The target is a YcgJ family protein from Serratia, possibly a single domain of it: MSTRQWISRAGWRRGCLFFCVALGVTGAAAAANETALFFPDETPHVVCDATAGFCADAQGISFGLTALYLGAPAQDALLSRLAQAPMGALKRFTLSNGALCDSRLSACFTDASAQQRDVTLTRRLFGE

The starting binder is a 112-residue nanobody: EVQLVESGGGLVQAGGSLRLSCVASGIRIRNHVMAWYRQPPGNERDWVATIFGKKAVYADSVKGRFTVSRDNAKNTLYLQMNSLEPEDTATYYCWDRNKEIWGQGTLVTVSS

Predicted complex (target, then binder):
């Protein structure tokens, strides 16, 4: 995954609406790992996911960062969604690309099975 | 060393009011997601309200009667309970979602 690939696909390809409408995303125009994830340049070790509706840092889901980068409506929706969520809901979370991150383990995994570590995402979020 | 301590529970007549406090020590709750839960006698712990900053969401059974607030300078969470009903009888617990800790609880008894 080159920086050129990410920028050229994500930055100019705002046609992701068809991807979000689940037109059976296929091929290069809607690569399987296409996502609304971004990493704010000003704030290292933060991941934001506009599709999942939150931002997180090394300590887990952050309501403050969610408001800062995704807006107050996203923070309000997040509060409603997590109002009675079980223990650990801020610490262990799934991103819209299917990755699972766990702040208590300081690790992200490629999917919910947690059998294969996502080295790049882990480094970006936890500095590993 | 880190703990939440609830207070302000007691016996109150139906239709009355009560204010609960939850004082945190060993941590600052300023940027934490805080909640109130309650456990009626013989029942499981039920969600009452959740607050972040000045924004709160409430269980349907308490909307309009209960208000959660916080005083960050005092490191304290409050639950104002108005128009109390016998069904509000429970042990009330403060919970810090970020630290994943519970208080020890304070008993509220609402008599008919």
């Amino acid at each position: 995954m080159s920086t050129r690939q990410w920028i050229s696909r994500a930055g100019w390809r705002r046609g992701c609406l068809f991807f979000c409408v689940a037109l059976g995303v296929t091929g290069a125009a809607a690569a399987a790992n296409e996502t609304a994830l971004f990493f704010p340049d000003e704030t290292p070790h933060v991941v934001c996911d506009a599709t999942a509706g939150f931002c997180a840092d090394a300590q887990g889901i952050s309501f403050g960062l969610t408001a800062l980068y995704l807006g107050a409506p996203a923070q309000d929706a997040l509060l409603s969604r997590l109002a009675q969520a079980p223990m650990g809901a801020l610490k262990r979370f799934t991103l819209s690309n299917g990755a699972l991150c766990d702040s208590r383990l300081s690790a992200c995994f490629t999917d919910a099975s947690a059998q294969q570590r996502d080295v790049t995402l882990t480094r970006r979020l936890f500095g590993e | 060393e880190v703990q939440l301590v609830e207070s302000g529970g007691g016996l109150v007549q139906a239709g009355g009011s009560l204010r609960l406090s939850c004082v945190a020590s060993g941590i600052r709750i300023r940027n934490h997601v805080m909640a109130w839960y309650r456990q009626p006698p013989g029942n499981e712990r039920d969600w009452v309200a959740t607050i972040f900053g000045k924004k709160a969401v409430y269980a349907d059974s308490v909307k309009g009667r209960f208000t959660v607030s916080r005083d960050n300078a005092k490191n304290t969470l409050y639950l104002q309970m108005n128009s109390l009903e016998p069904e509000d009888t429970a042990t009330y617990y403060c919970w810090d979602r970020n630290k994943e800790i519970w208080g020890q609880g304070t008993l509220v008894t609402v008599s008919s």

Residues are numbered sequentially along each chain, not by an antibody scheme. All structures here are models, so every effect on binding is a prediction rather than a measurement.

The nanobody sits across a helical surface and its adjoining loops. Val33 of CDR1 and Phe52 of CDR2 rest on the target's Phe63, with Phe52 also meeting Gln75, and CDR2's Lys55 forms a salt bridge with target Asp76. Framework Trp47 and CDR2's Thr50 and Val57 gather around target Ala83, the first two hydrogen bonding to its backbone. From CDR3, Trp95 lies against target Met87, Arg97 hydrogen bonds to the target backbone at Leu82, Ala83, Ala85 and Pro86, and Glu100 pairs with target Arg104. Each mutant is built on and compared with the baseline, the best design up to that point.

## Mutant 1: positions 33 and 50

V33P+T50N scores far below the baseline. In the starting design, Val33 touches target Phe63 and Thr50 hydrogen bonds to the backbone of target Ala83, but the mutant has no reliable placement on the target. Proline restricts the backbone and asparagine moves the polar group farther out, so either could be responsible.

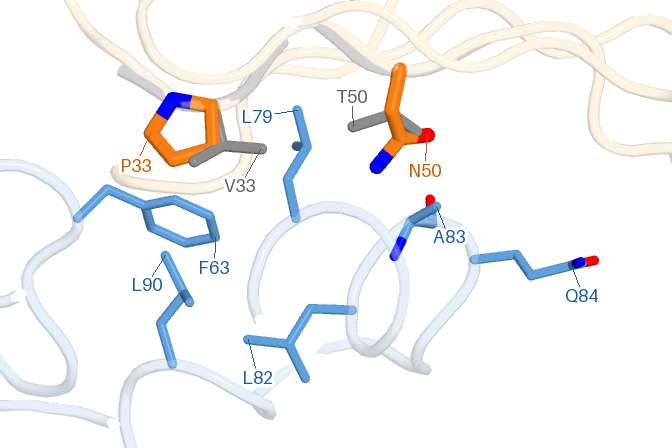
V33P+T50N overlaid on the baseline pose near target Phe63 and Ala83, with old side chains gray, new ones orange and target residues blue. These views use one predicted model apiece and draw its polar contacts as dashes; only those that persist from model to model count as bonds in the text.

## Mutant 2: position 98

N98D falls far below the baseline. Asn98, in CDR3, only grazes target Leu90 and Lys91, yet replacing it with the similarly shaped, negatively charged aspartate leaves the binding mode uncertain. Such faint contacts do not explain so large an effect.

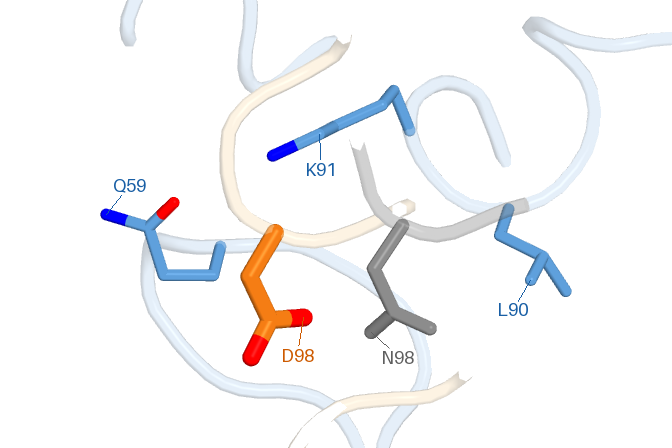
N98D with target Gln59, Leu90 and Lys91.

## Mutant 3: position 98

With N98Q, the score is far below the baseline. Glutamine keeps the amide of Asn98 and extends it by one methylene, but no dependable complex emerges. A neutral amide alone is evidently not enough beside target Leu90 and Lys91.

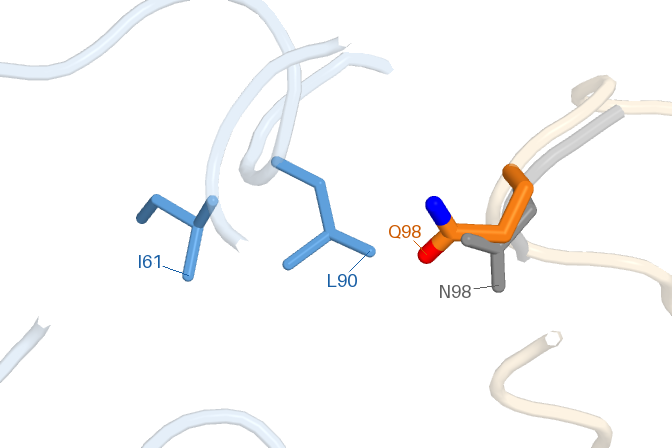
N98Q with target Ile61 and Leu90.

## Mutant 4: position 98

N98S also scores far below the baseline. Serine is small and polar, so crowding is an unlikely reason for the unresolved pose. Since a change of charge, a longer chain and a shorter one all fare badly, asparagine may help shape CDR3 in a way its light contact with the target does not reveal.

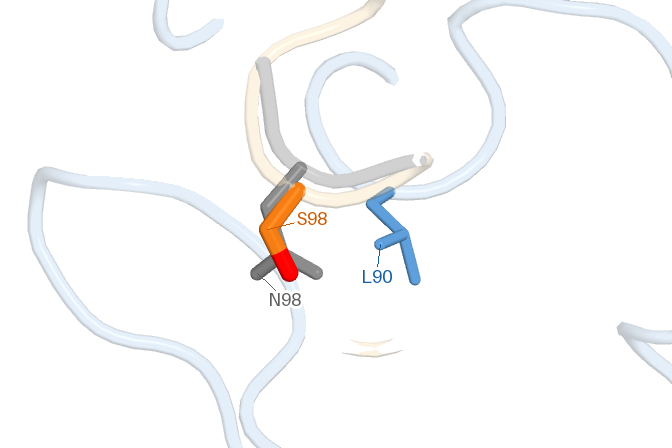
N98S beside target Leu90.

## Mutant 5: positions 52 and 55

The CDR2 pair F52M+K55A lands far below the baseline. Methionine replaces the flat ring that lies against target Phe63 and Gln75, while alanine removes the charge that pairs with target Asp76. The nanobody can no longer be placed with confidence, and the cost cannot be divided between the substitutions.

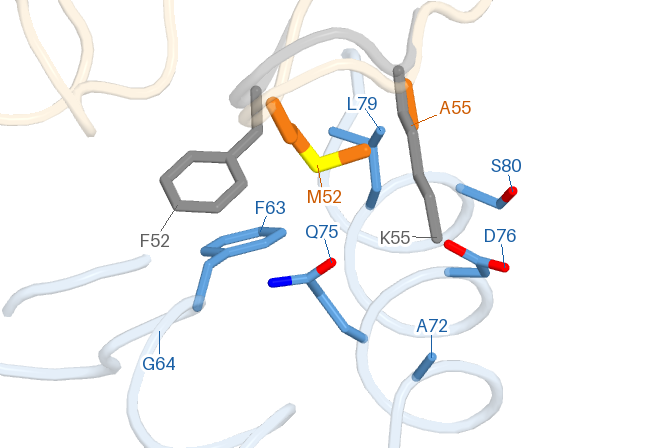
F52M+K55A superimposed on the baseline pose, near target Phe63, Gln75 and Asp76.

## Mutant 6: positions 28 and 52

R28I+F52Y scores above the baseline and replaces it. Position 28, in CDR1, has no consistent target contact as either arginine or isoleucine. Tyr52 keeps the ring contacts with target Phe63 and Gln75, also reaches Leu79, and adds a hydrogen bond to the backbone of Gly64. The new hydroxyl is a plausible source of the gain, since it supplies a polar anchor without giving up aromatic packing, but neither substitution is tested alone.

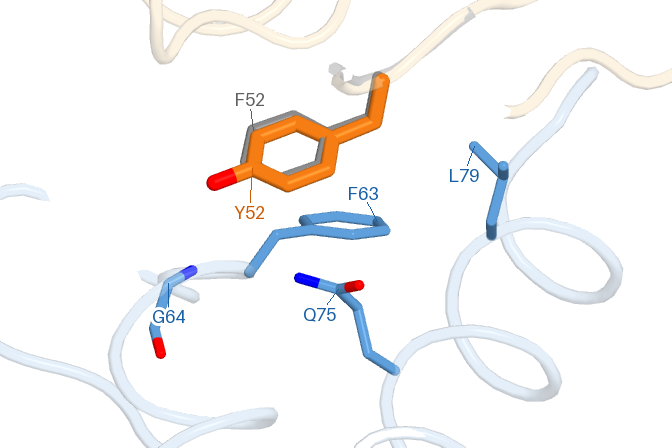
F52Y among target Phe63, Gly64, Gln75 and Leu79.

## Mutant 7: positions 52 and 98

Y52D+N98I drops far below the new baseline. Aspartate puts a short, charged group where Tyr52 covers target Phe63 and Leu79 and bonds to Gly64. Isoleucine displaces Asn98, whose backbone hydrogen bonds to target Lys91 in this baseline. No trustworthy pose results, and the known sensitivity of position 98 means the lost ring need not be the cause.

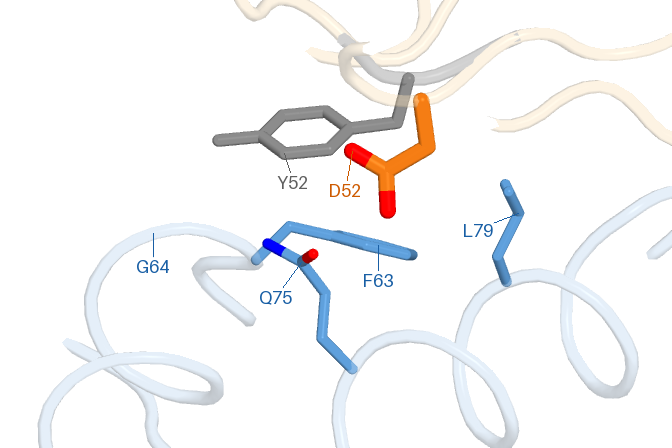
Y52D laid onto the baseline pose beside target Phe63, Gly64, Gln75 and Leu79.

## Mutant 8: positions 98 and 100

For N98Q+E100R, the score is far below the baseline. Glu100 normally touches target Met87, hydrogen bonds to the backbone of Gly88 and forms a salt bridge with Arg104. Arginine would set like charges together there. The complex is poorly defined, but N98Q had that effect by itself earlier, so the charge reversal cannot be judged separately.

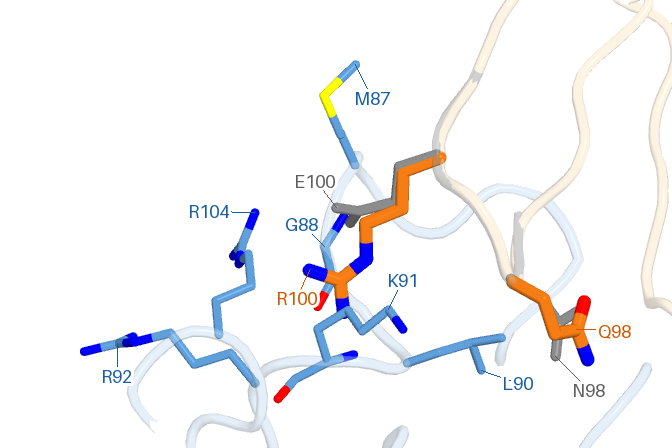
N98Q+E100R overlaid on the baseline pose near target Gly88, Lys91 and Arg104.

## Mutant 9: positions 34 and 54

M34L+K54T scores about level with the baseline, which is retained. Neither position 34 in CDR1 nor position 54 in CDR2 holds a lasting contact with the target, before or after. Exchanging one hydrophobic residue for another and removing a charge that has no target partner appear to be tolerated together.

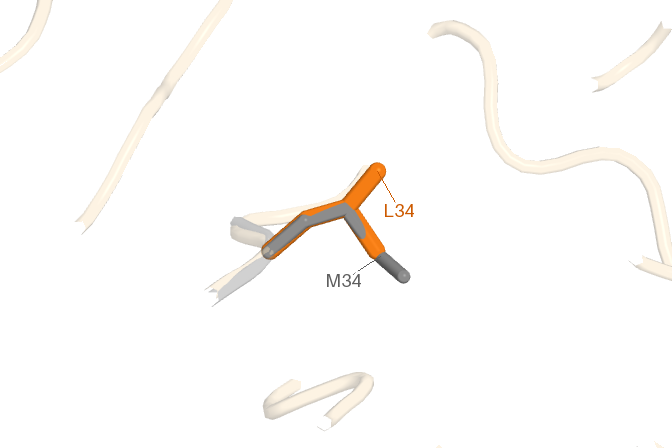
M34L, with no target residue near enough to draw.

## Mutant 10: position 54

K54R leaves the score essentially unchanged and is not carried forward. Arginine keeps the positive charge and, like lysine, finds no stable partner on the target. With the threonine result, this suggests that position 54 contributes little to predicted binding.

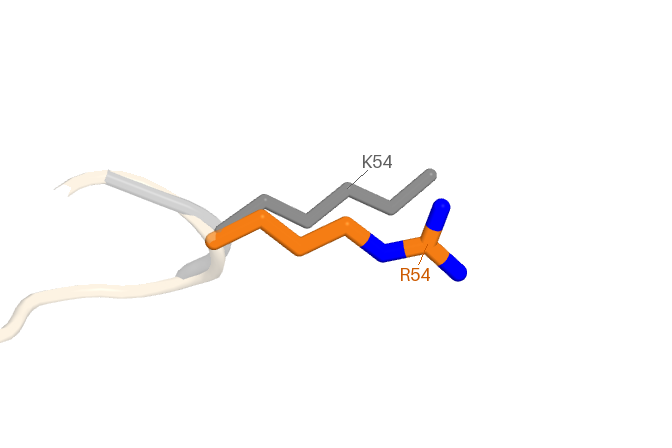
K54R, with no target residue within drawing range.

## Mutant 11: positions 56 and 100

A56I+E100Q comes in far below the baseline. Ala56 of CDR2 only brushes target Leu79, and isoleucine adds branched bulk there. Glutamine retains the length of Glu100 but lacks the charge for a salt bridge with target Arg104. Either crowding or the lost ion pair could explain why the model finds no convincing placement.

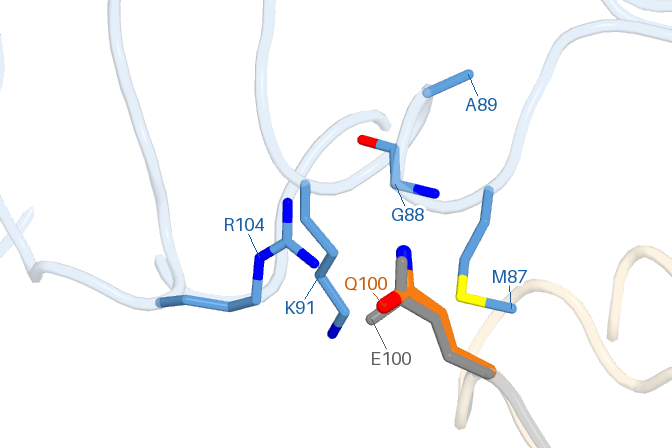
E100Q superimposed on the baseline pose near target Met87, Gly88 and Arg104.

## Mutant 12: position 55

K55M alone puts the score far below the baseline. Lys55 both lies against target Asp76 and pairs with its carboxylate. Methionine offers a similarly long, flexible chain without the charge, and the pose becomes unreliable. This points to the salt bridge as the important contribution, consistent with the earlier mutant containing K55A.

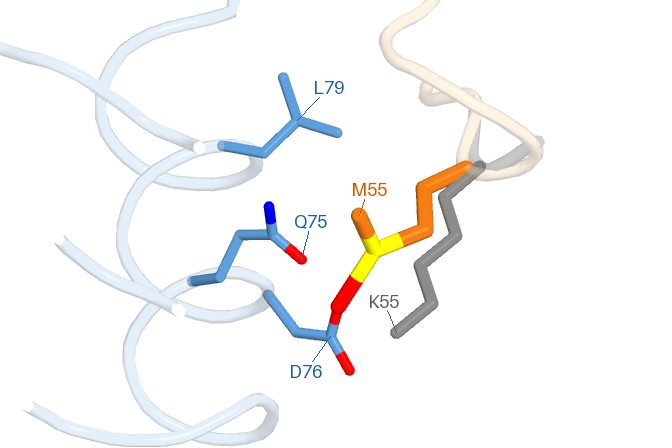
K55M with target Gln75, Asp76 and Leu79.

## Mutant 13: positions 33 and 57

V33W+V57W scores far below the baseline. The compact valines fit against target Phe63 and Ala83, respectively, whereas the double tryptophan mutant has no well-defined docking position. The indole rings may be too large for these spaces, although one misfit could be sufficient.

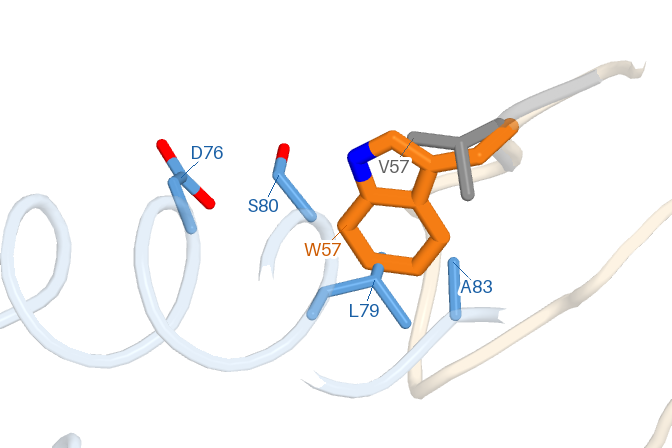
V57W laid onto the baseline pose beside target Asp76, Leu79, Ser80 and Ala83.

## Mutant 14: positions 52 and 97

The score of Y52I+R97Y is far below the baseline. Isoleucine lacks both the ring and the hydroxyl with which Tyr52 engages target Phe63 and Gly64. At position 97, a rigid ring replaces an arginine that touches target Ala85 and Leu90 and hydrogen bonds to the backbone of Ala85 and Pro86. The pose is uncertain, leaving the separate effects unknown.

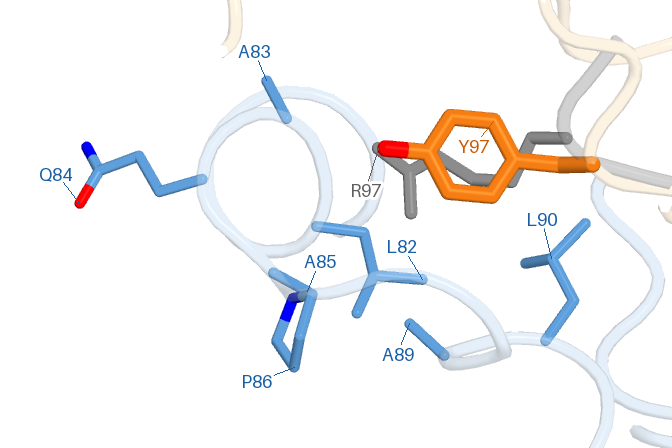
R97Y near target Ala85, Pro86 and Leu90.

## Mutant 15: position 97

R97L scores above the baseline and is carried forward with R28I+F52Y. Leucine gives up arginine's hydrogen bonds to target Ala85 and Pro86 but stays against Leu90, which the binder's Val33 now contacts too. The likely benefit is a snugger hydrophobic cluster that avoids the cost of stripping water from a charged group. Arginine's hydrogen bonds prove dispensable in the model, so their loss alone is unlikely to explain the preceding mutant.

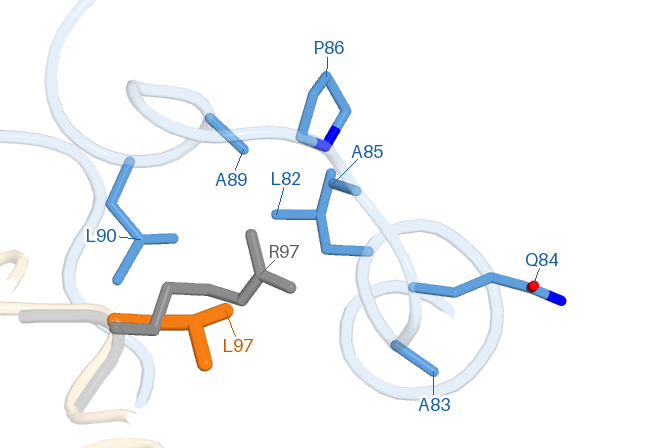
R97L near target Leu82, Ala85, Pro86 and Leu90.

## Mutant 16: position 33

V33M scores below the updated baseline. Methionine keeps valine's contacts with target Phe63 and Leu90 and extends to Leu79 and Leu82, so the contacts alone do not account for the decline. A long, flexible chain may be costlier to fit into this space than a compact valine.

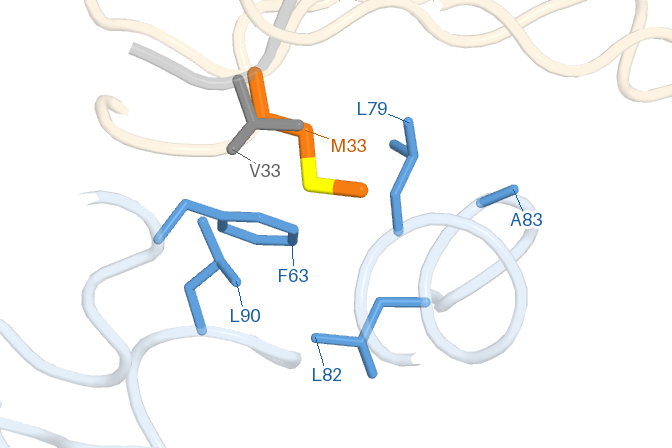
V33M among target Phe63, Leu79, Leu82 and Leu90.

## Mutant 17: positions 57 and 98

V57Y+N98D finishes far below the baseline. This time a pose is retained: Tyr57 keeps valine's contacts with target Leu79 and Ala83 and adds Ser80, while the binder's Tyr37 gains a hydrogen bond to the backbone of target Ala85. Asp98 preserves the backbone bond to target Lys91, but both it and Val33 lose contact with target Leu90. Looser packing there may outweigh the additions, though the substitutions are not separated on this baseline.

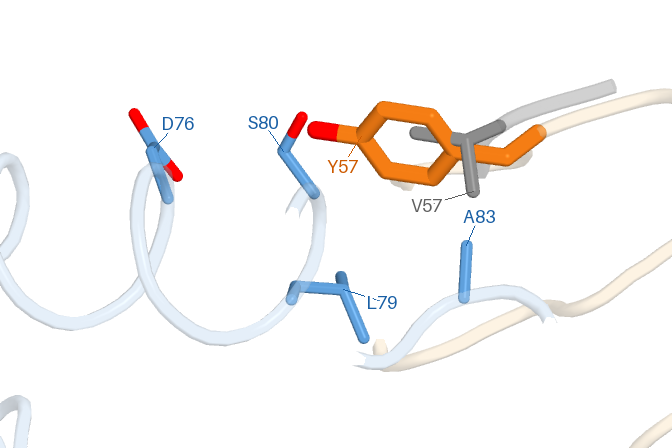
V57Y beside target Asp76, Leu79, Ser80 and Ala83.

## Mutant 18: position 50

With T50Y, the design scores below the baseline. Tyrosine contacts target Leu82 and Ala83 but loses threonine's hydrogen bond to the Ala83 backbone. The binder's Trp47 also loses its bond to Ala83 and its contact with target Gln84, and Glu100 no longer bonds to target Gly88. The larger ring seems to shift the interface, and a new contact between binder Tyr37 and target Met87 does not compensate.

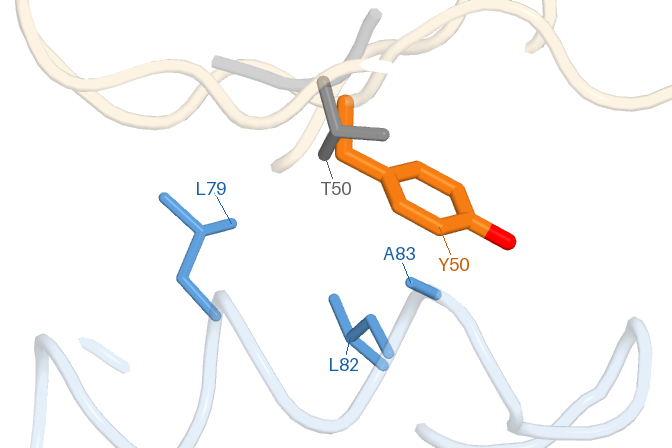
T50Y with target Leu79, Leu82 and Ala83.

## Mutant 19: positions 50 and 98

T50N+N98F scores far below the baseline. Asparagine alters the reach of the group that bonds to target Ala83, and phenylalanine puts a large ring where Asn98 meets target Leu90 and Lys91. No credible pose is found. Both positions have been sensitive on their own, so either may contribute.

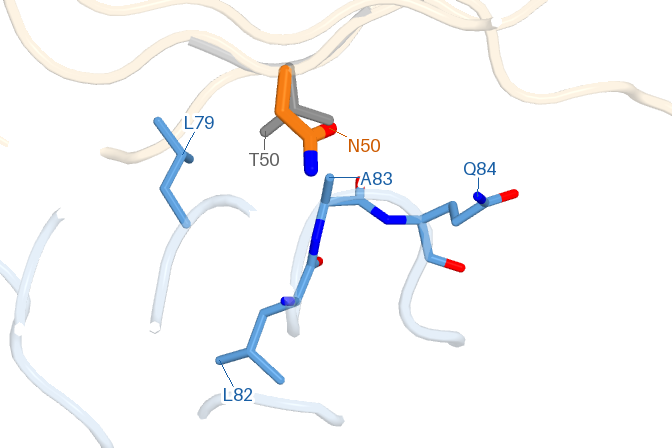
T50N overlaid on the baseline pose near target Leu82, Ala83 and Gln84.

## The resulting design

The best design is mutant 15, which carries R28I+F52Y+R97L, scores far above the starting nanobody and has a confidently predicted interface: EVQLVESGGGLVQAGGSLRLSCVASGIIIRNHVMAWYRQPPGNERDWVATIYGKKAVYADSVKGRFTVSRDNAKNTLYLQMNSLEPEDTATYYCWDLNKEIWGQGTLVTVSS

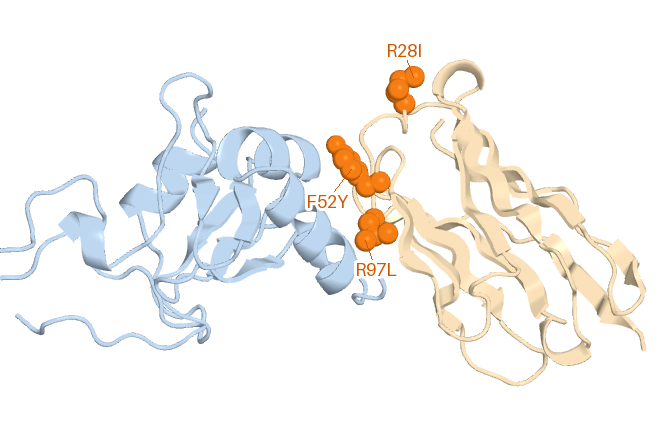
The final complex, with the target pale blue, the binder pale orange and side chains that differ from the start as orange spheres.

## What the predictions favor

The predictions favor compact hydrophobic side chains around the target's Phe63 and Leu90, supplied by the binder's Val33 and Leu97. At binder position 52 they favor an aromatic ring against target Phe63 and Gln75, with tyrosine also bonding to the Gly64 backbone, although its gain is seen only alongside R28I. Around target Ala83, the preferred arrangement is Trp47 and a small Thr50 hydrogen bonding to the backbone, with Val57 beside them. The binder's Trp95 covers target Met87 and is never varied.

Charge is favored where it has a partner. Binder position 55 needs a positive group for target Asp76, and the best design keeps Glu100 opposite target Arg104, though that residue is changed only in double mutants. Asn98, against target Leu90 and Lys91, is best left intact, since every mutant that replaces it scores far lower. Positions 34 and 54 tolerate the changes tried without benefit.

The changes to avoid are neutralizing Lys55, replacing Asn98 and adding bulk at positions 33 or 50. Paired results also argue for caution in removing the ring at 52, enlarging 57 or losing the acid at 100. On this target, a side chain that touches more residues does not necessarily improve predicted binding, and a close fit that preserves neighboring contacts appears to matter more.